Design review of a nanobody against a Sphingomonadales NIPSNAP domain-containing protein

The site on this NIPSNAP domain-containing protein from Sphingomonadales posed a mixed chemical problem. Its helices presented aromatic rings alongside arginines, while a neighboring strand offered backbone hydrogen-bonding groups among glutamates, threonines and hydrophobic side chains. A binder had to cover the nonpolar surface while compensating the polar groups for the water they lost.

The target sequence was: MIFLKAEIAINPGHLEAMLELLETRIFPIMETKGRWRLVGCFVQRTGRLNTIVDLWEMDDYADFAATYAAFREQPDYPEIRVLLDTYVETETLTFMEARGGLIARRENDLWT

The starting nanobody (VHH) sequence was: QLQLVESGGGLVQAGGSLRLSCTASGFAQVMGWFRQGPGKEREFVASISWSGSSINYADSVKGRFTISRDNAKNTLYLQMNSLKSEDTAVYYCAASQTFSRGGNIYRSEYDYWGKGTRVTVSS

Predicted structure:
């Protein structure tokens, strides 16, 4: 099990449009046509503004590649690509490993 | 850490062609080629994003060089055609986990570097 952090700096004036694109199209594709599991989607309120941070859980790097391939094969990917090219200024991807007993909550062990 | 290994350099006559390869040990959001000629600073040659939606070339190589990548093999390529003596350099593979809308054309945007492969173009 590995985690992906995507830090996405958004061009001015496009933050809400990007959030809508993520919620209504991209996130559902990653979870239903692939096997990524959304941990959370956050908007930075300090530091670099207009920046979204997505955290994803996935099985391994093969799951990352397979899910991304499934995203690219969607019929609406060319349209989504054009929107992403308009909205996104930068995107930084960081793979992370969970730290033993510090793992995030599960439904059966929910805490927060 | 991400490791990058270049291959395919060599001696070629002016007007000839050469294909460089770079194998990465894992995922890279953006990969690129830089080169350093004798007595020169390392300069941008070409870049390509994982998706292939962003491909950029230095003006000096446009129309002659083609960058591509095979994501299944984590391999980056540079097809170099119509080679000139000015193309003589050590060619470096570079990688970044950050995509930039500006095209990832700056050396400072790349965190991972290969050891380079030498290309010599004889006249």
């Amino acid at each position: 099990m590995i985690f992906l952090k995507a830090e996405i700096a958004i061009n001015p004036g496009h933050l809400e449009a990007m959030l809508e694109l993520l919620e209504t199209r991209i996130f559902p594709i990653m979870e239903t046509k692939g096997r990524w599991r959304l941990v959370g989607c956050f908007v930075q309120r300090t530091g670099r503004l207009n920046t979204i941070v997505d955290l994803w859980e996935m099985d391994d790097y093969a799951d990352f590649a397979a899910t991304y391939a499934a995203f690219r094969e969607q019929p609406d990917y060319p349209e989504i690509r054009v929107l992403l090219d308009t909205y996104v200024e930068t995107e930084t991807l960081t793979f992370m490993e969970a730290r033993g007993g510090l793992i995030a909550r599960r439904e059966n062990d929910l805490w927060t | 850490q991400l490791q990058l290994v270049e291959s395919g350099g060599g001696l070629v006559q002016a007007g000839g062609s050469l294909r460089l390869s770079c194998t990465a040990s894992g995922f890279a959001q953006v990969m690129g080629w830089f080169r350093q000629g004798p007595g020169k600073e390392r300069e941008f040659v070409a870049s390509i994003s994982w998706s292939g939606s962003s491909i950029n070339y230095a003006d000096s190589v446009k129309g002659r060089f083609t960058i591509s990548r095979d994501n299944a093999k984590n391999t980056l390529y540079l097809q170099m055609n119509s080679l000139k003596s000015e193309d003589t350099a050590v060619y470096y593979c570079a990688a970044s986990q950050t995509f930039s809308r500006g095209g990832n054309i700056y050396r400072s945007e790349y965190d991972y570097w290969g050891k380079g492969t030498r290309v010599t173009v004889s006249s």

All structures and binding outcomes described here were computed, and none was measured. Residues are numbered sequentially along each chain, not by an antibody scheme. Each candidate was made by mutating the parent, meaning the best binder up to that point.

In the starting model, binder Gln97, Phe99 and Arg101 paired backbone to backbone with target Leu93, Glu91 and Glu89 along the strand. Binder Trp50, Ser51 and Ser53 faced the helices, and binder Phe27 reached both surfaces.

The first candidate was Ser53Tyr+Thr98Asn. Ser53 had rested against target Arg81, and Thr98 had both packed against and hydrogen-bonded to target Thr92. This variant was predicted to bind the target far worse. It had no reliable bound structure, so the loss could not be traced to either mutation, and the starting design remained the parent.

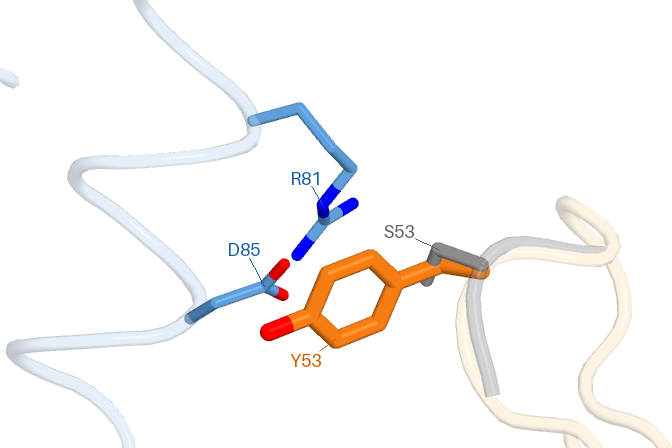
Ser53Tyr is overlaid on the parent's pose near target Arg81 and Asp85, with the old side chain gray, the new one orange and the target's residues blue. These views use one predicted model apiece and draw its polar contacts as dashes; only those that persist from model to model count as bonds in the text.

Gln29Glu+Ser51Ile came next. Gln29 had hydrogen-bonded to target Glu91 and touched Leu93, while Ser51 had touched target Tyr68 and made a backbone hydrogen bond with Arg72. The prediction marked the pair as strongly affinity-reducing, and it was dropped. The binder could not be placed with confidence. Repulsion between the new glutamate and target Glu91 was a plausible cause, as was crowding by the branched isoleucine.

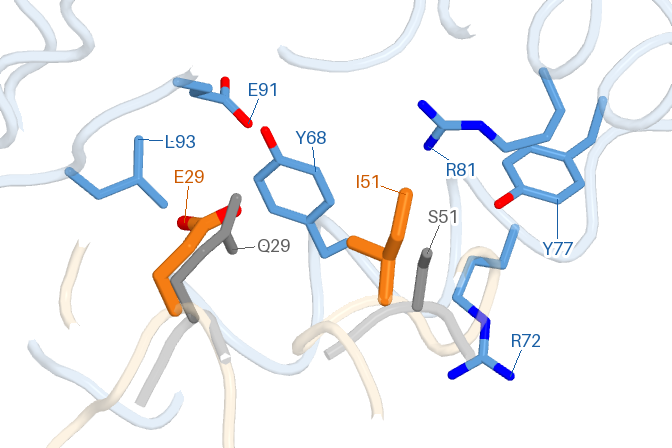
Gln29Glu and Ser51Ile are shown with target Tyr68, Arg72, Tyr77, Arg81, Glu91 and Leu93.

Ser51Asp changed only the serine that lay by target Tyr68 and Arg72. Under this mutation, the computed affinity stayed about where it was, and the parent was kept. The aspartate retained the serine's contacts and added a hydrogen bond to target Tyr68 and a salt bridge with Arg81. The cost of stripping water from a carboxylate may have offset those additions in this setting.

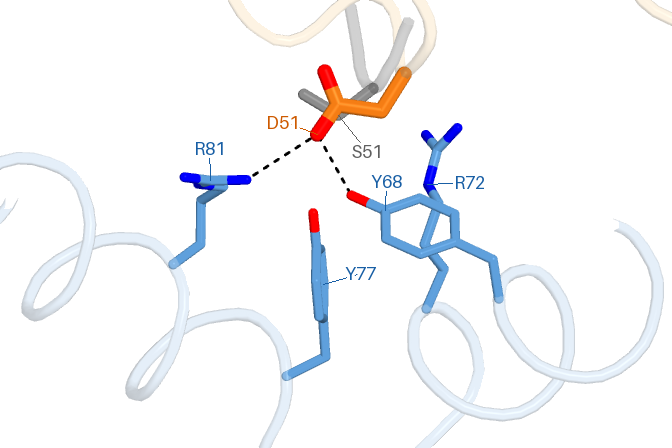
Ser51Asp is shown with target Tyr68, Arg72, Tyr77 and Arg81.

Phe27Ala+Gln29Lys replaced the ring that lay against target Phe64, Leu93 and Phe95, along with the amide bonded to target Glu91. With both applied, binding was expected to weaken greatly, and neither was retained. No dependable pose emerged. Lysine might in principle have complemented the glutamate, but alanine could hardly have covered the hydrophobic patch. The two effects were not separated.

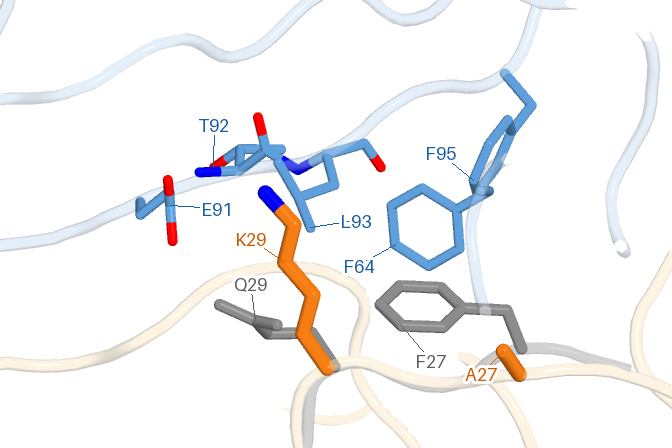
Phe27Ala+Gln29Lys is overlaid on the parent's pose beside target Phe64, Glu91, Leu93 and Phe95.

Trp50Tyr+Ser51Asp altered adjacent residues that had both touched target Tyr68, the serine also bonding to Arg72. The predicted change in binding was an increase, and this candidate became the parent. Tyr50 reached target Phe64 as well as Tyr68. Asp51 lay against target Tyr68 and Arg72, hydrogen-bonded to Tyr77 and formed a salt bridge with Arg81. Since Ser51Asp alone had been neutral, the gain pointed to the tyrosine, by itself or in cooperation with the aspartate. Its smaller ring probably settled more easily among the helical aromatics.

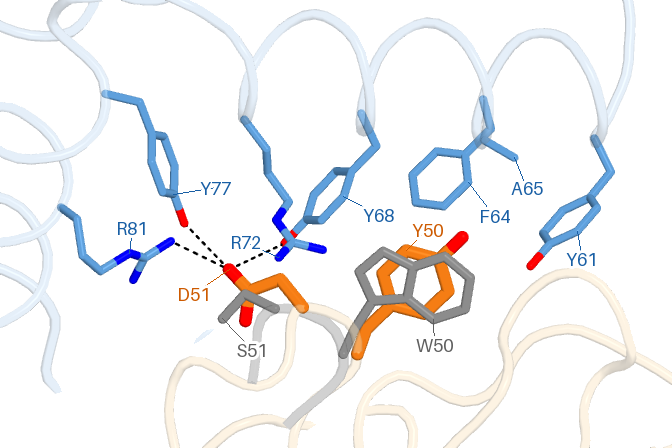
Trp50Tyr and Ser51Asp are shown with target Phe64, Tyr68, Arg72, Tyr77 and Arg81.

Arg101Leu replaced an arginine that hydrogen-bonded to the backbone of target Asp85, lay against Glu89 and paired with the Glu89 backbone. When it was introduced into the parent, modelled binding declined steeply, and the arginine stayed. The variant yielded no trustworthy complex. A leucine side chain cannot form hydrogen bonds, which probably made it a poor match for this polar end of the strand.

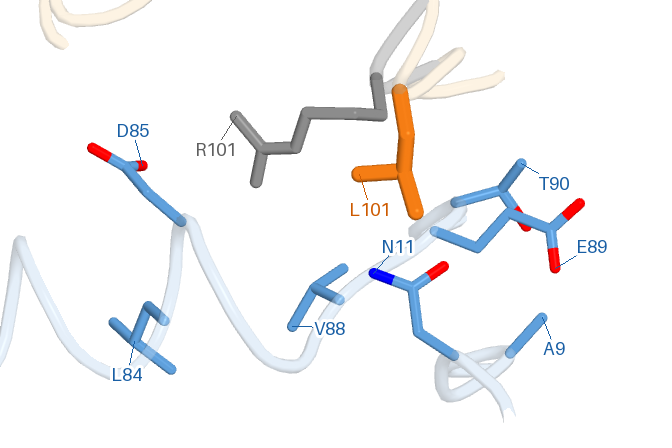
Arg101Leu is overlaid on the parent's pose near target Asp85, Val88, Glu89 and Thr90.

Phe27Tyr+Ser100Thr added a hydroxyl to the ring on target Phe64, Leu93 and Phe95, and a methyl to a serine that only grazed target Glu89 and Thr90. The variant was predicted to bind much more weakly and was set aside, its position on the target uncertain. Burying a hydroxyl in a nonpolar patch could have been costly, although threonine could also have disturbed the binder's strand-pairing loop.

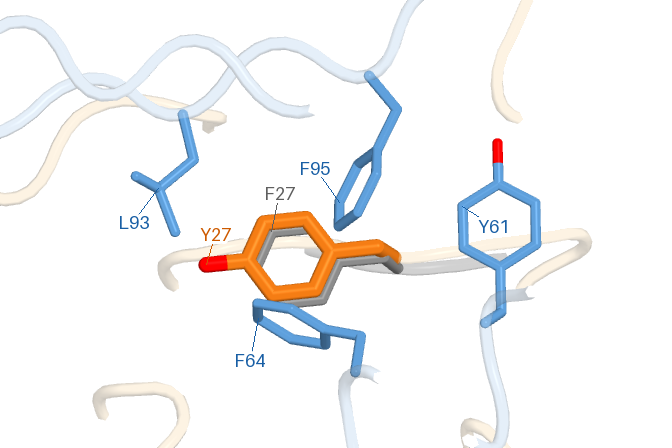
Phe27Tyr is shown with target Tyr61, Phe64, Leu93 and Phe95.

Phe27Ser+Ser53Tyr exchanged that same phenylalanine and the serine resting on target Arg81. The combination was computed to be strongly affinity-reducing, so the parent stood. Ser27 still touched target Phe64 but lost Leu93 and Phe95. Tyr53 lay against target Tyr77 and Arg81, and binder Asp51 traded its packing on Arg72 for packing on Tyr77. Uncovering the hydrophobic patch seemed the likelier cause, though a penalty from Tyr53 could not be excluded.

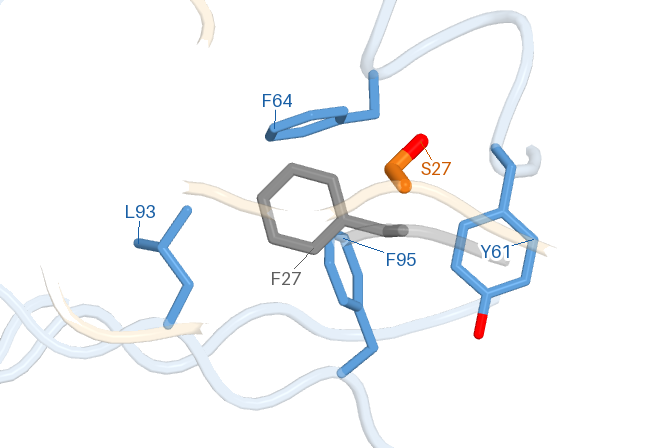
Phe27Ser is shown with target Tyr61, Phe64, Leu93 and Phe95.

Phe27Met put a flexible nonpolar chain in place of the ring on target Phe64, Leu93 and Phe95. Under this single mutation, predicted affinity moved downward, and phenylalanine was kept. Methionine touched the same target residues, so the contacts alone did not explain the loss. A flat, rigid ring may have fitted the patch more closely and given up less freedom on binding.

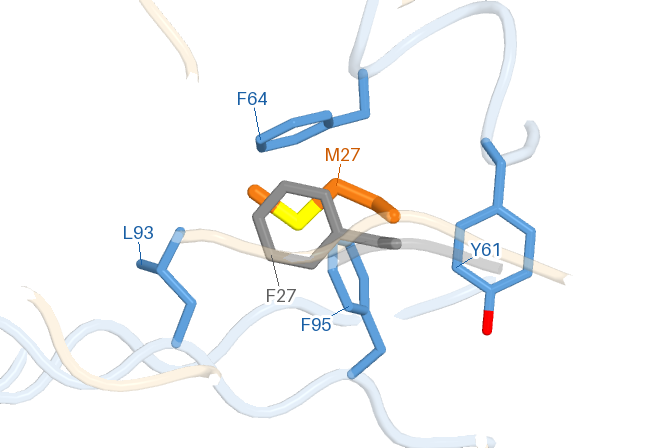
Phe27Met is shown with target Tyr61, Phe64, Leu93 and Phe95.

Tyr50Ile+Arg101Tyr changed the ring on target Phe64 and Tyr68 and the arginine engaged with target Asp85 and Glu89. With these applied, the binder's hold on the target was expected to weaken sharply, and the candidate went no further. There was no credible pose to inspect. Either the loss of aromatic packing at binder position 50 or a bulky ring at 101 could have been responsible.

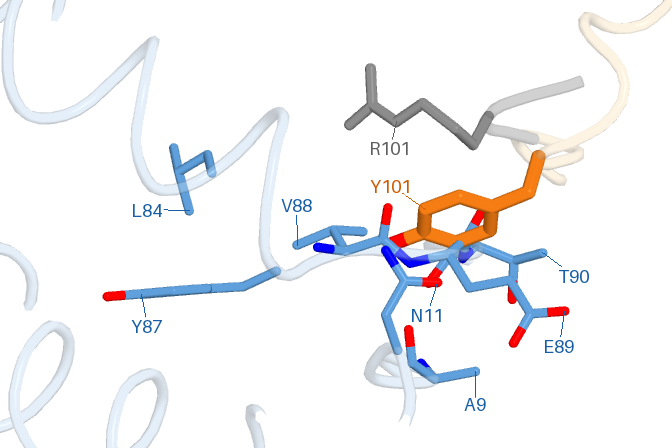
Arg101Tyr is overlaid on the parent's pose near target Leu84, Tyr87, Val88 and Glu89.

Phe99Trp enlarged a residue whose contact had been a backbone pairing with target Glu91. The computed effect was an increase in binding, and the mutation was carried into the new parent. Trp99 kept that pairing and laid its side chain against target Val88 and Thr90, while binder Asp51 lost its salt bridge with target Arg81. The larger indole apparently reached surface that phenylalanine had left unused, enough to outweigh any cost of the lost ion pair.

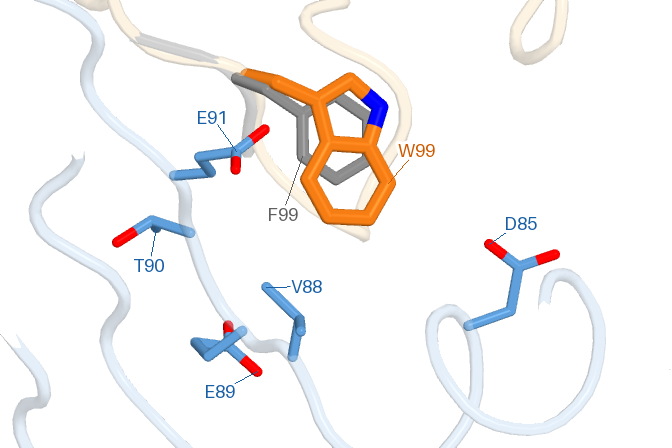
Phe99Trp is shown with target Asp85, Val88, Glu89, Thr90 and Glu91.

Ser53Gly+Arg101Ser made both residues smaller. In this parent, Ser53 only brushed target Tyr77 and Arg81, while Arg101 had added a salt bridge with target Glu89 to its earlier contacts. When the pair was introduced, predicted binding improved, and the candidate became the parent. Ser101 kept the backbone pairing with target Glu89 and also hydrogen-bonded to the backbones of Val88 and Glu89. Binder Asp51 regained its salt bridge with target Arg81, and Trp99 no longer packed against target Thr90. A short hydroxyl side chain may have satisfied the target backbone more economically than a flexible arginine, and glycine may have eased the loop carrying Asp51. Neither mutation was tested alone.

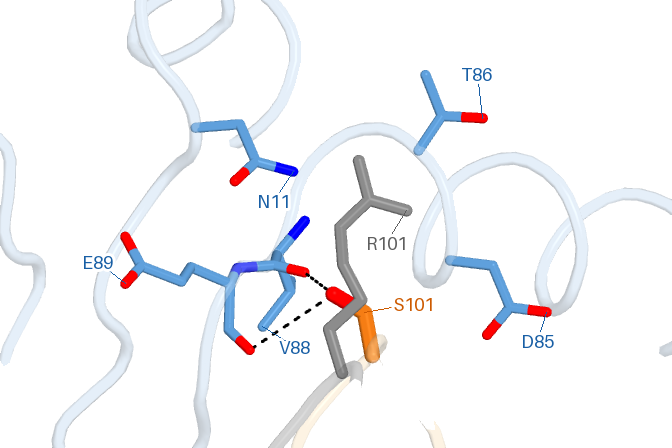
Arg101Ser is shown with target Asn11, Asp85, Thr86, Val88 and Glu89.

Gln97Leu replaced a glutamine that paired through its backbone with target Leu93. This variant was predicted to bind far worse and was discarded, with no well-defined complex. Leucine has the same backbone groups, so the parent's contacts did not account for the result. The glutamine side chain may have helped the loop keep its shape.

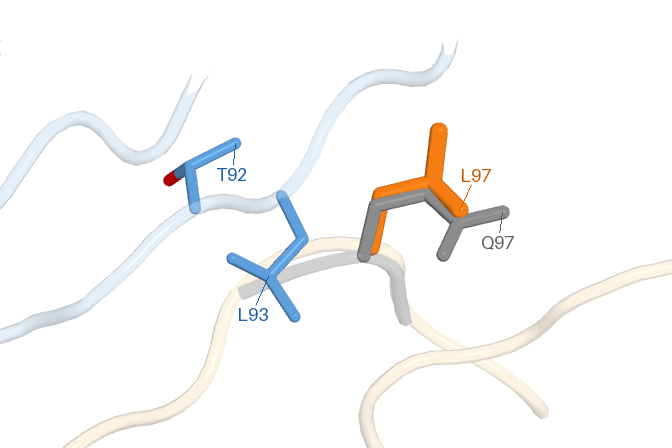
Gln97Leu is overlaid on the parent's pose beside target Thr92 and Leu93.

Gln97Val+Ser101Glu changed the residues paired with target Leu93 and Glu89, the serine also being bonded to Val88. The model classed the pair as severely affinity-reducing, and the parent was unchanged. The bound arrangement was again unresolved. The new glutamate could have been repelled by target Glu89, but after the leucine result, a nonpolar residue at binder position 97 might have been enough by itself.

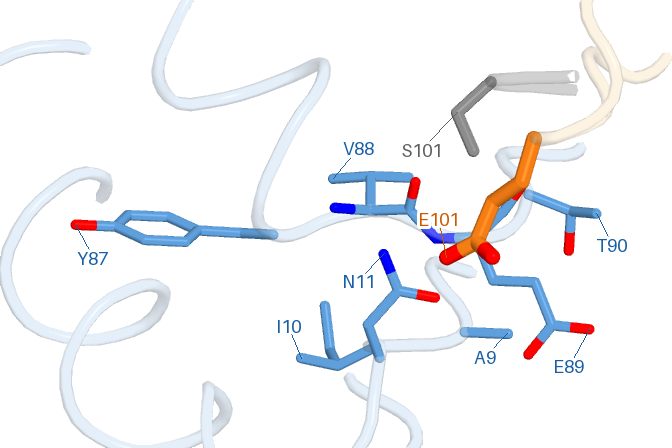
Ser101Glu is overlaid on the parent's pose near target Asn11, Val88, Glu89 and Thr90.

Asp51Ser+Ser100Asn restored the starting residue at position 51 and enlarged a serine that skimmed target Glu89 and Thr90. Asp51 had engaged target Tyr68, Arg72, Tyr77 and Arg81. Under these mutations, modelled affinity fell a long way, and both were rejected. Ser51 kept the contacts with target Tyr68 and Arg72 but lost the Tyr77 hydrogen bond and the Arg81 salt bridge, while Asn100 remained marginal. Those losses offered a likely explanation. However, serine and aspartate had been about equal in the starting design, so either the aspartate mattered more among its new neighbors or Asn100 carried its own cost.

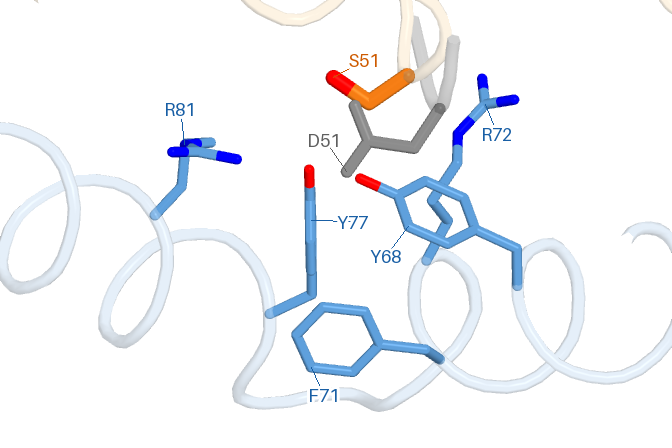
Asp51Ser is shown with target Tyr68, Phe71, Arg72, Tyr77 and Arg81.

Asp51Thr put a neutral, branched residue in place of the same aspartate, which was bonded to target Tyr77 and paired with Arg81. With it applied, binding was expected to weaken, and the aspartate was retained. Thr51 preserved the contacts with target Tyr68, Arg72 and Tyr77 and lacked only the salt bridge. This suggested that a negative charge facing target Arg81 was useful in this parent.

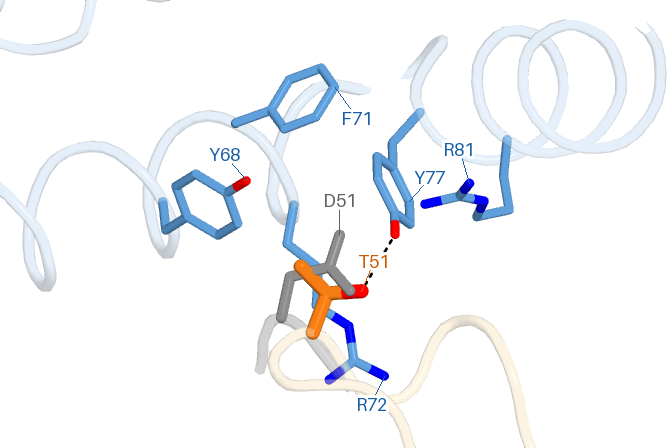
Asp51Thr is shown with target Tyr68, Phe71, Arg72, Tyr77 and Arg81.

The best design overall carried Trp50Tyr+Ser51Asp+Ser53Gly+Phe99Trp+Arg101Ser. It was predicted to bind far better than the start, and its interface was modelled with confidence.

Its sequence was: QLQLVESGGGLVQAGGSLRLSCTASGFAQVMGWFRQGPGKEREFVASISYDGGSINYADSVKGRFTISRDNAKNTLYLQMNSLKSEDTAVYYCAASQTWSSGGNIYRSEYDYWGKGTRVTVSS

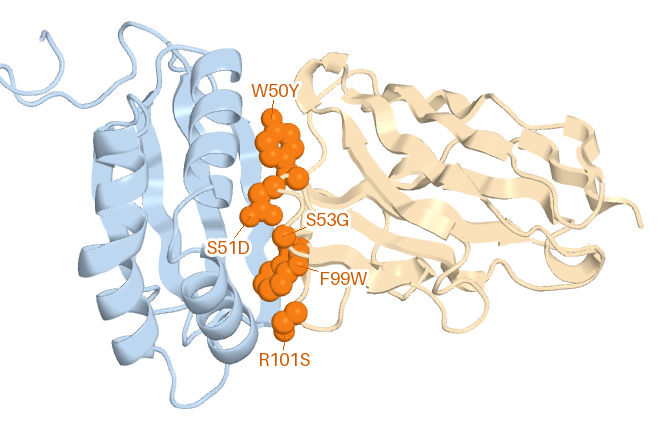
The whole final complex is shown with the target pale blue, the binder pale orange and the side chains that differ from the start as orange spheres.

The predictions favored a binder that paired with the target strand and set aromatic rings on the nonpolar surfaces around it. Binder Gln97, Trp99 and Ser101 supplied the backbone pairing, supported by hydrogen bonds from binder Thr98 to target Thr92 and from binder Gln29 to target Glu91. Position 99 favored a ring large enough to reach target Val88. Position 101 suited a hydrogen-bond donor, with serine doing best when accompanied by glycine at 53. Position 27 favored phenylalanine against target Phe64, Leu93 and Phe95. On the helices, the preferred arrangement was binder Tyr50 against target Phe64 and Tyr68, with binder Asp51 facing target Tyr77 and Arg81.

The predictions argued most directly against leucine at binder position 97 or 101, methionine at 27 and threonine in place of the aspartate at 51. Small or hydroxyl-bearing residues at 27, charged residues at 29, tyrosine at 53 and glutamate at 101 also appeared in candidates predicted to bind much worse, but only alongside a second mutation, so the case for avoiding each was less certain.